Editing a minibinder against a Chitinophagaceae pirin-domain protein

The target is a pirin N-terminal domain-containing protein from Chitinophagaceae, possibly a single domain of it, and the binder is a helical minibinder of 74 residues.

Target sequence: MSKYILHKEDSRHHEYNDWLESKKTFSFADYYNPKRIHFGALRVFNDDIVKATKGFGKHPHDNMEIISIPLQGSLIHKDNLGNEEVIRAGEIQVMSTGSGVFHSEYNHETEQSTRFLQIWIYPSALNVTPHYGRLTLQNAWFDNQFSTFVAPVASEKAAMIHQDAYLSMGKFSGDKEFSYTIQQNGNGAYLYVIDGSIDIDGHVLSTGDALGISDTAAFNGQVKSNSATILVIDVPMNIQL

Starting design: MLKMSLREIAEKLIKEMKKKYGEFDSEKYLEKIKNMNDEEFLKLLREFSRNFSLIDSYRKVFGEDAEEFMKFLQ

The two are predicted to dock like this:
């Protein structure tokens, strides 16, 4: 008795200006849709393209787990705690903002755009000490299987997050079926197709489409293209602020 | 409901953020709100809450009432 919430690529809010193209999934900045506030603990899922040297000037966050996943190019983070960090495509960053961070985030490339996913997840505890985790992803981890790279407990293959949340990725060839087991009771999965086409229980999803899946312990799917790259964001469906 | 005007709320939040984050440009935001009416204040507060995660700042301004206030801004 799975519950499905379909978010087609063209249902996202597109914002474009002279340096930013942003595809916003949930209400963010001047975009408001009361039916698009969050999916469980997942508060923000933006797919952004930032022109060379441009970015987001210093601004504050507290009590949010912020994951940045560059898909092309690189990002540089600077903050009021003395951190200066660059992450490139093939790496990820988890910023546990905790008691508070005042930071900037710019495209570190001098001559090309950076494309990245920005993901906000509500934390399980307030006012933790601010922390940055980063991880270099290995392609072999994702070869025809889901592998978790963000989890509540850090490991050689996963960066730590202050929530009962799990980010997993898989790259599947066209002859594969795939399955995913929800990693904690009461969690749901927000599945995003980075590239390719898949079918889950009759829902055909292509690049940029997402499916929110809840009220189930697991789900299965079929690749419908030559290959598919899939991100799964596994989060508590009930949150307390 | 709210016991302070929206202007008073915005001013308290701006001051708290300057106190917490010394590099925060409070003068910029105080100048920005100088001539705003209540509808403009509410819109600004909602956009601000959507741009930034400010749970701790709201708790410091509103104490026990912070959760209710954050729901009001949604």
């Amino acid at each position: 008795m799975s519950k499905y919430i379909l978010h087609k690529e063209d249902s996202r809010h597109h914002e474009y200006n002279d340096w930013l193209e942003s595809k916003k999934t949930f209400s963010f900045a001047d975009y408001y849709n009361p039916k698009r506030i969050h999916f469980g603990a997942l508060r923000v899922f933006n797919d952004d393209i930032v022109k060379a040297t441009k970015g987001f000037g210093k601004h504050p966050h507290d009590n949010m787990e912020i994951i940045s996943i560059p898909l092309q190019g690189s990002l540089i983070h600077k903050d009021n705690l003395g951190n200066e960090e660059v992450i490139r495509a093939g790496e990820i960053q988890v910023m546990s903002t905790g008691s508070g961070v005042f930071h900037s985030e710019y495209n570190h490339e001098t001559e090309q755009s950076t494309r990245f996913l920005q993901i906000w997840i509500y934390p399980s505890a307030l006012n933790v000490t601010p922390h940055y985790g980063r991880l270099t992803l290995q392609n072999a981890w994702f070869d025809n299987q889901f592998s978790t790279f963000v989890a509540p407990v850090a490991s050689e293959k996963a960066a730590m997050i202050h929530q009962d949340a799990y980010l997993s990725m898989g790259k599947f060839s066209g002859d594969k079926e795939f399955s995913y087991t929800i990693q904690q009771n009461g969690n749901g999965a927000y599945l995003y197709v980075i590239d390719g086409s898949i079918d889950i229980d009759g829902h055909v999803l292509s690049t940029g489409d997402a499916l929110g899946i809840s009220d189930t312990a697991a789900f299965n799917g079929q690749v419908k293209s030559n290959s598919a790259t899939i991100l799964v964001i596994d989060v508590p469906m009930n949150i307390q602020l | 409901m709210l016991k302070m005007s929206l202007r008073e709320i915005a001013e308290k939040l701006i001051k708290e953020m300057k106190k917490k984050y010394g590099e925060f440009d409070s003068e910029k935001y105080l100048e920005k709100i100088k001539n705003m009416n209540d509808e403009e204040f509410l819109k600004l507060l909602r956009e601000f809450s959507r741009n930034f995660s400010l749970i701790d700042s709201y708790r410091k301004v509103f104490g026990e009432d912070a959760e209710e206030f954050m729901k009001f801004l949604q």

All structures and outcomes here are computed predictions about the interface, and none is measured.

The starting design sits across the target's stretch from K58 to M64. The binder's M17, Y21, F52 and L54 gather around target P60, while binder residues 53 and 55 to 57, running from a loop into helix 4, hydrogen-bond through their backbone to target D62. On one flank, binder K20 and E23 form salt bridges with target D62 and K58. On the other, helix 3 lays E47, R50 and N51 against the target's surface from S27 to Y32. All edits are to the binder.

The first design makes F52Y and D56G. Loop residue F52 rests on target H59 and P60. D56, in helix 4, hydrogen-bonds to target N127 and D62, but holds its negative charge close to that of D62. Should the binder carry both edits, its predicted affinity rises sharply, and this becomes the best design so far. Y52 extends its contact to target H61, and G56 keeps the backbone bond to D62. Binder Y21 and S57 gain hydrogen bonds, though K20 loses its salt bridge. Relief of charge repulsion is a plausible reason, but the tyrosine's share cannot be separated out.

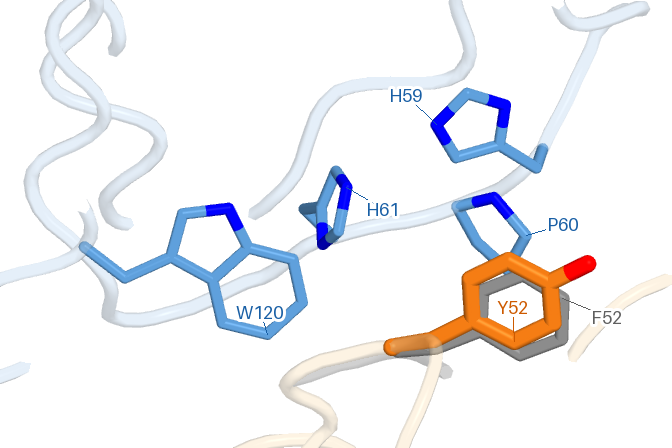
F52Y with target H59, P60, H61 and W120; the old side chain is gray, the new one orange and the target's residues blue. Here and below, any dashes link polar atoms that lie close in one sampled model; the description keeps to bonds found in a majority of the models.

The next design makes S53G. This loop serine hydrogen-bonds to target H61, D62 and N63 and touches M64. The check on predicted affinity comes back lower, and the serine stays. Glycine retains only the backbone-to-backbone bond with D62, while its neighbors Y52 and L54 pick up contacts with target H61. Losing the hydroxyl and loosening the backbone probably unsettle a closely fitted loop.

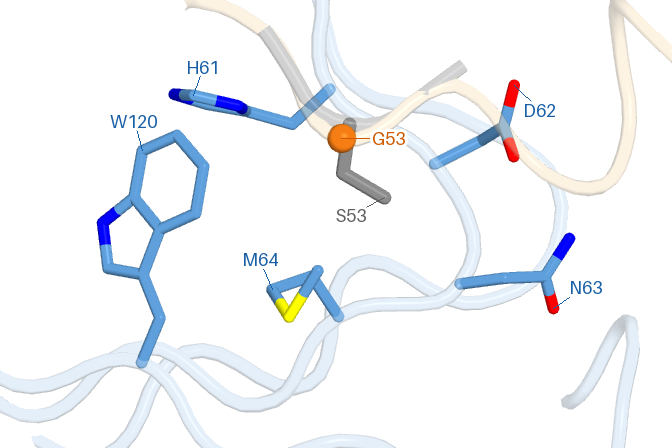
S53G with target H61, D62, N63, M64 and W120.

E47R reverses a charge on helix 3, where the glutamate lies against target A29 and the similarly negative D30. With E47R, the binder is expected to hold the target more avidly, and the edit is carried forward. Arginine touches the same residues and forms a salt bridge with D30. The likely reason is that a repulsion has become an attraction.

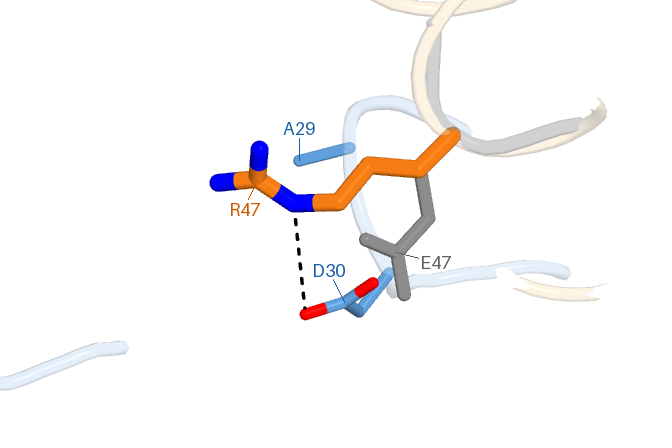
E47R with target A29 and D30.

Y21F and N51G come together. Y21, on helix 1, covers target P60, G100, V101 and F102 and hydrogen-bonds to the V101 backbone. N51, on helix 3, touches target A29 and bonds to its backbone. In the prediction the pair seems to hurt binding badly, and it is dropped. F21 keeps the ring contacts without the hydrogen bond, and G51 only grazes the target. Losing both polar anchors at once may matter, but neither edit can be blamed alone.

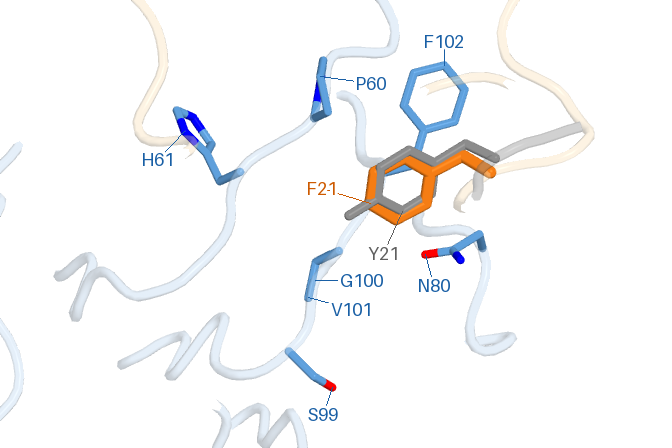
Y21F with target P60, G100, V101, F102 and nearby residues.

R47H and R50G replace two arginines on helix 3. R47 pairs with target D30, while R50 lies along target S27, F28 and Y32 and bonds to the A29 backbone. The computed binding outlook is strongly negative, so both arginines stay. The variant cannot be placed reliably on the target, leaving no new contacts to read. A shorter, mostly neutral histidine and a helix-weakening glycine presumably leave this flank with little grip.

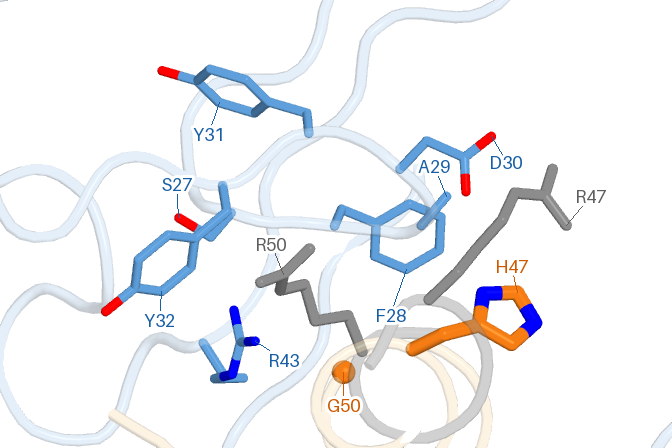
R50G and R47H with target S27, F28, A29, D30 and Y32.

G56N restores a side chain where glycine meets target D62 through its backbone alone. Should the binder carry it, its modelled affinity falls, so G56 is kept. Asparagine adds hydrogen bonds to target N63, N127 and the S99 backbone. However, binder M17 leaves target P60, I55 leaves Y122, and S57 loses its backbone bond to D62. Even a neutral side chain here seems to nudge the binder out of position, which suggests that the original aspartate's size was a burden as well as its charge.

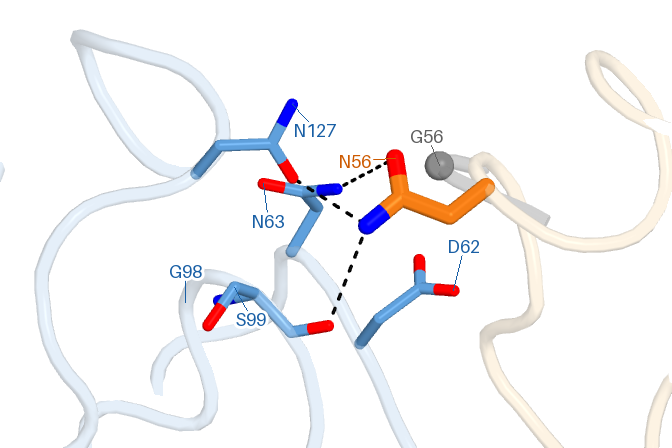
G56N with target D62, N63, S99 and N127.

K20M changes a helix 1 lysine that hydrogen-bonds to the backbone of target S99, near D62. Predicted affinity drops steeply, and the edit is set aside. No dependable binding arrangement emerges. Methionine has similar length but neither the charge nor the hydrogen-bond donor, so the lysine's amino group probably helps locate helix 1 beside this acidic spot.

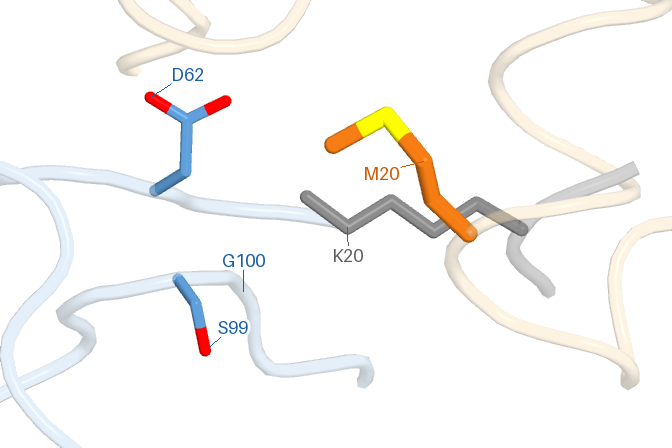
K20M with target D62, S99 and G100.

S57H edits a helix 4 serine that bonds to target D62 through both backbone and side chain. With histidine, the modelled binder may well bind less avidly, and the edit is not kept. Only the backbone bond to D62 survives. Binder Y52 loses target P60, while Y21 gains N80. The ring may be too bulky here, shifting the binder slightly.

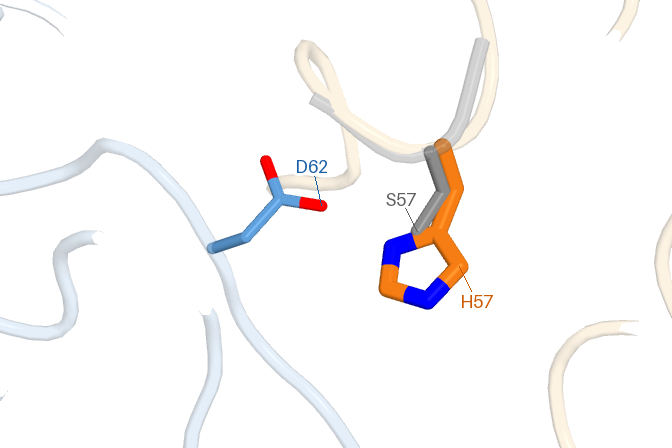
S57H with target D62.

Y52I, L54R and I55R rework the central loop and the start of helix 4. Y52 lies over target H59, P60 and H61, and L54 touches P60. I55 touches target N63 and Y122, with its backbone bonded to D62. Together the edits seem to hurt predicted binding severely, and none is retained. Where this variant would sit is uncertain. Removing a ring and putting long, charged side chains into nonpolar positions plausibly spoils the central fit, though the individual effects are unknown.

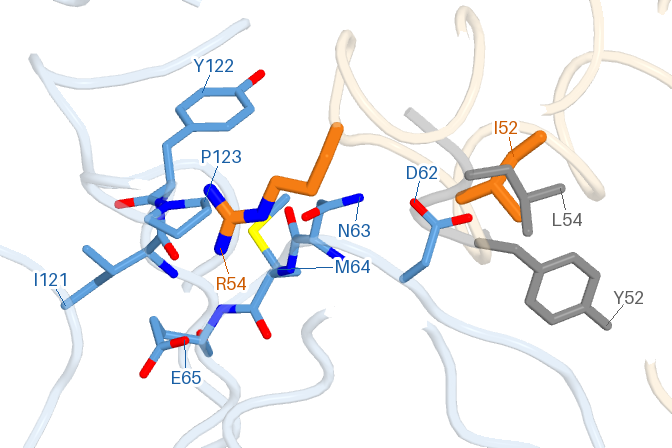
L54R and Y52I, with the variant laid onto the earlier design's pose, beside target D62, N63, M64, E65 and Y122.

Another design combines Y21F, S57V and F62L. Y21 and S57 have side-chain hydrogen bonds to target V101 and D62 respectively, and the binder's F62, in helix 4, has no regular contact with the target. The predicted outlook is positive, and this becomes the best design so far. F21 keeps its ring contacts, V57 keeps the backbone bond to target D62, and L62 stays off the interface. The contacts do not explain the gain, but they show that both hydroxyls can be spared in this combination.

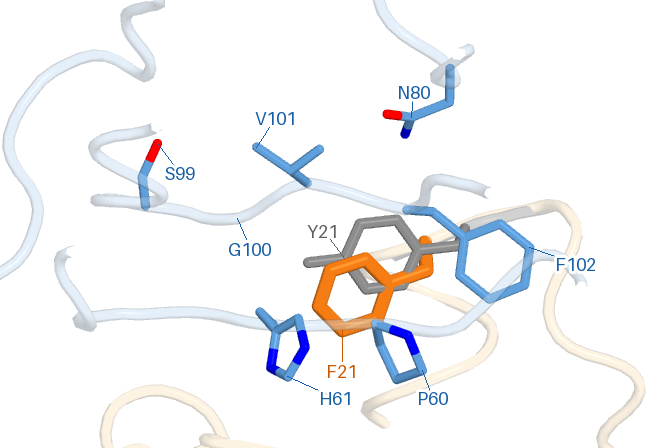
Y21F with target P60, G100, V101, F102 and nearby residues.

R50Y, Y52W and R59F each bring in a new aromatic side chain. R50 lies along target F28, A29 and Y32, Y52 covers target H59 to H61, and R59 in helix 4 touches target L126. Should the binder carry all three, its computed affinity falls a long way, so they are discarded. Y50 makes only glancing contact and lacks the bond to the A29 backbone, while W52 and F59 stay near their old partners. Binder R47 stops resting on target A29 and D30, and M17 leaves P60. The bulkier rings may keep helix 3 from seating properly.

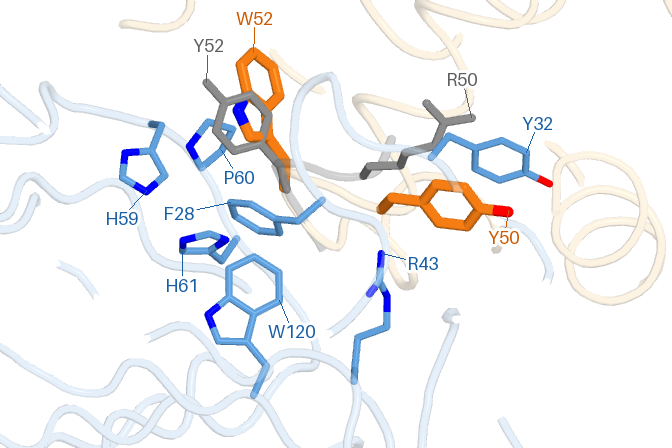
R50Y and Y52W with target F28, Y32, H59, P60, H61 and W120.

R46K is paired with S53G. R46, on helix 3, has no lasting target contact, whereas S53 bonds to target H61, D62 and N63. Predicted affinity is flagged far down, and the pair is dropped. K46 stays clear of the target, and G53 merely brushes target M64 and W120. The serine is the likelier cause, since its removal also hurts alone.

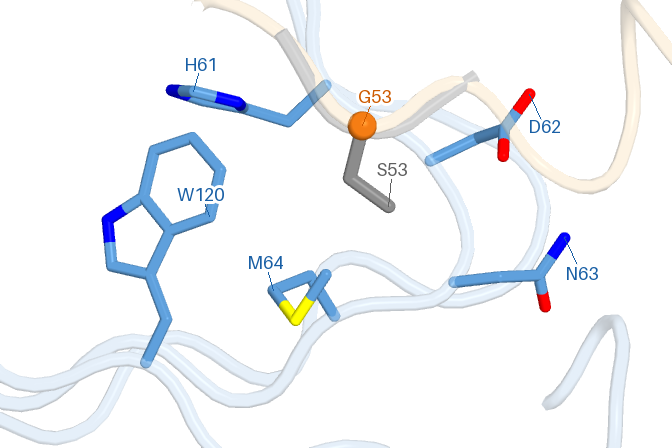
S53G with target H61, D62, N63, M64 and W120.

L13V on helix 1 and S49F on helix 3 alter residues that make no consistent contact with the target. With these, the binder is predicted to bind much as before, and the best design so far stands. V13 remains away from the interface, and F49 skims target Y122 and L241. New contacts at target H61 and D62 may offset those lost at P60, A29 and D30.

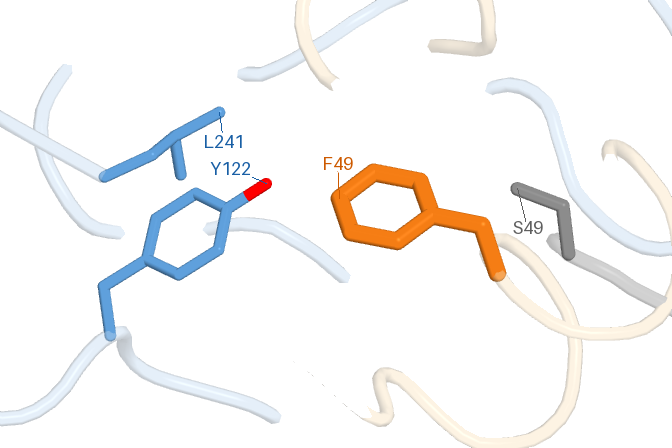
S49F with target Y122 and L241.

E40K, R46K and N51G all fall on helix 3. Of the old residues, only N51 regularly meets the target, at A29. The set seems binding-neutral in the prediction and is not adopted. K40 stays off the interface, K46 and G51 make faint contact, and binder R50 gains a backbone bond to target R43. N51 therefore looks dispensable in this setting. With Y21F also tolerated, the earlier steep loss from that pair seems to depend on context.

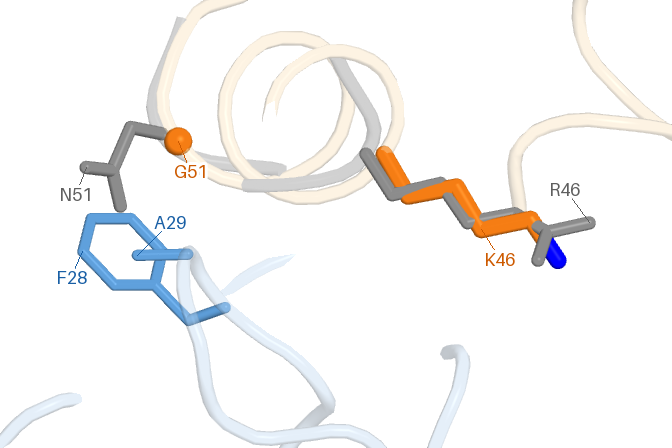
N51G and R46K with target F28 and A29.

G22P changes a glycine in the loop after helix 1 that does not steadily touch the target. The modelled outlook is neutral, and G22 stays. Proline makes no regular contact either, so the loop apparently accepts a stiffer residue without affecting the interface.

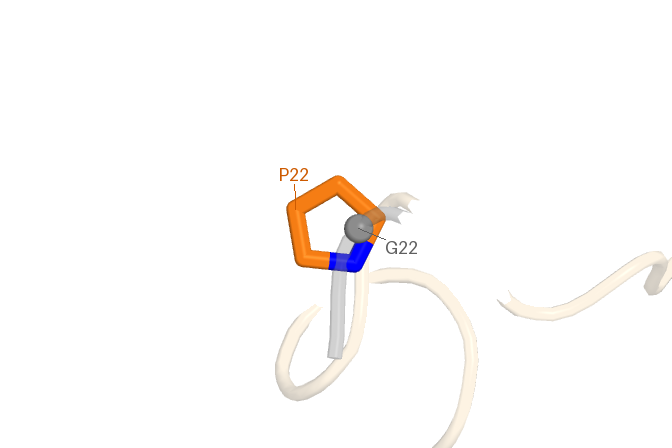
G22P, with no target residue close enough to be drawn.

E40K, N51G and S53G are tried together. E40 is off the interface, N51 bonds to target A29, and S53 bonds to target H61, D62 and N63. Should the binder carry this set, its expected affinity falls, and the edits are left behind. K40 still has no partner, both glycines touch the target only lightly, and binder M17 leaves target P60. Because the other two edits appear in a neutral design, S53G is again the probable cause.

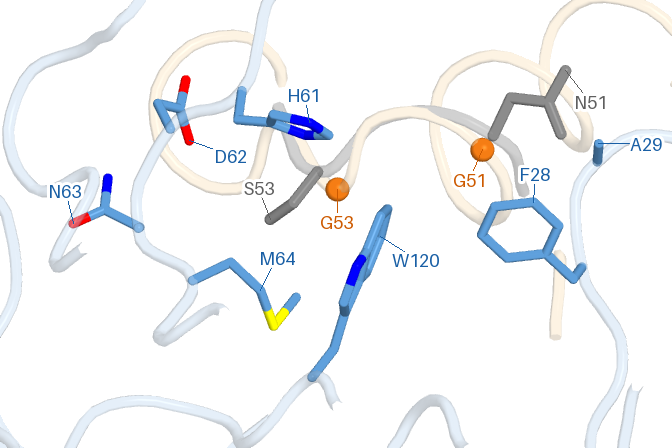
S53G and N51G with target F28, A29, H61, D62, N63 and M64.

R59K swaps the helix 4 arginine that leans on target L126. The check on computed affinity reads flat, so R59 stays. Lysine keeps that contact and adds a hydrogen bond to the backbone of target L241. Either long, basic side chain seems adequate here.

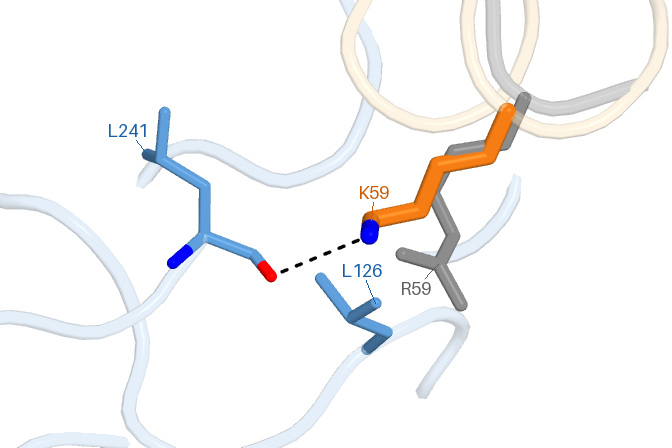
R59K with target L126 and L241.

The best design overall carries Y21F, E47R, F52Y, D56G, S57V and F62L. Its interface is modelled with confidence, and it is predicted to bind far better than the starting design.

Final design: MLKMSLREIAEKLIKEMKKKFGEFDSEKYLEKIKNMNDEEFLKLLRRFSRNYSLIGVYRKVLGEDAEEFMKFLQ

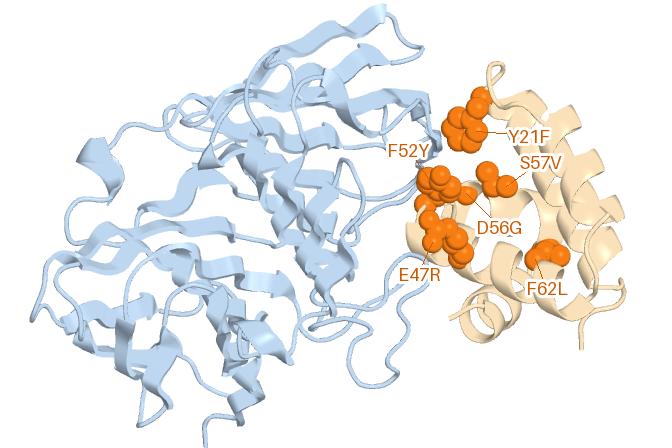
The whole final complex, with the target pale blue, the binder pale orange and the side chains that differ from the start as orange spheres.

For this target, the predictions favor a binder whose backbone closely follows target H61, D62 and N63. That means serine at binder position 53, glycine at 56 and a compact residue such as valine or serine at 57. Around target P60 they favor moderately sized aromatics at 21 and 52, supported by nonpolar M17 and L54, with I55 against target Y122. They also favor lysine at 20, near target S99 and D62, arginine at 47, opposite target D30, and arginine at 50, along target F28 and Y32. Binder positions 13, 22, 40, 46, 49, 51 and 59 look more forgiving, although most were tested only in combinations.

The predictions argue against acidic side chains facing target D30 or D62, removing the serine at 53 or the charge at 20, and adding bulk at 56 or a ring at 57. They also disfavor, as grouped edits, arginines at 54 and 55 and larger rings at 50 and 52. Extra hydrogen bonds appear to be a poor trade when they displace the central fit.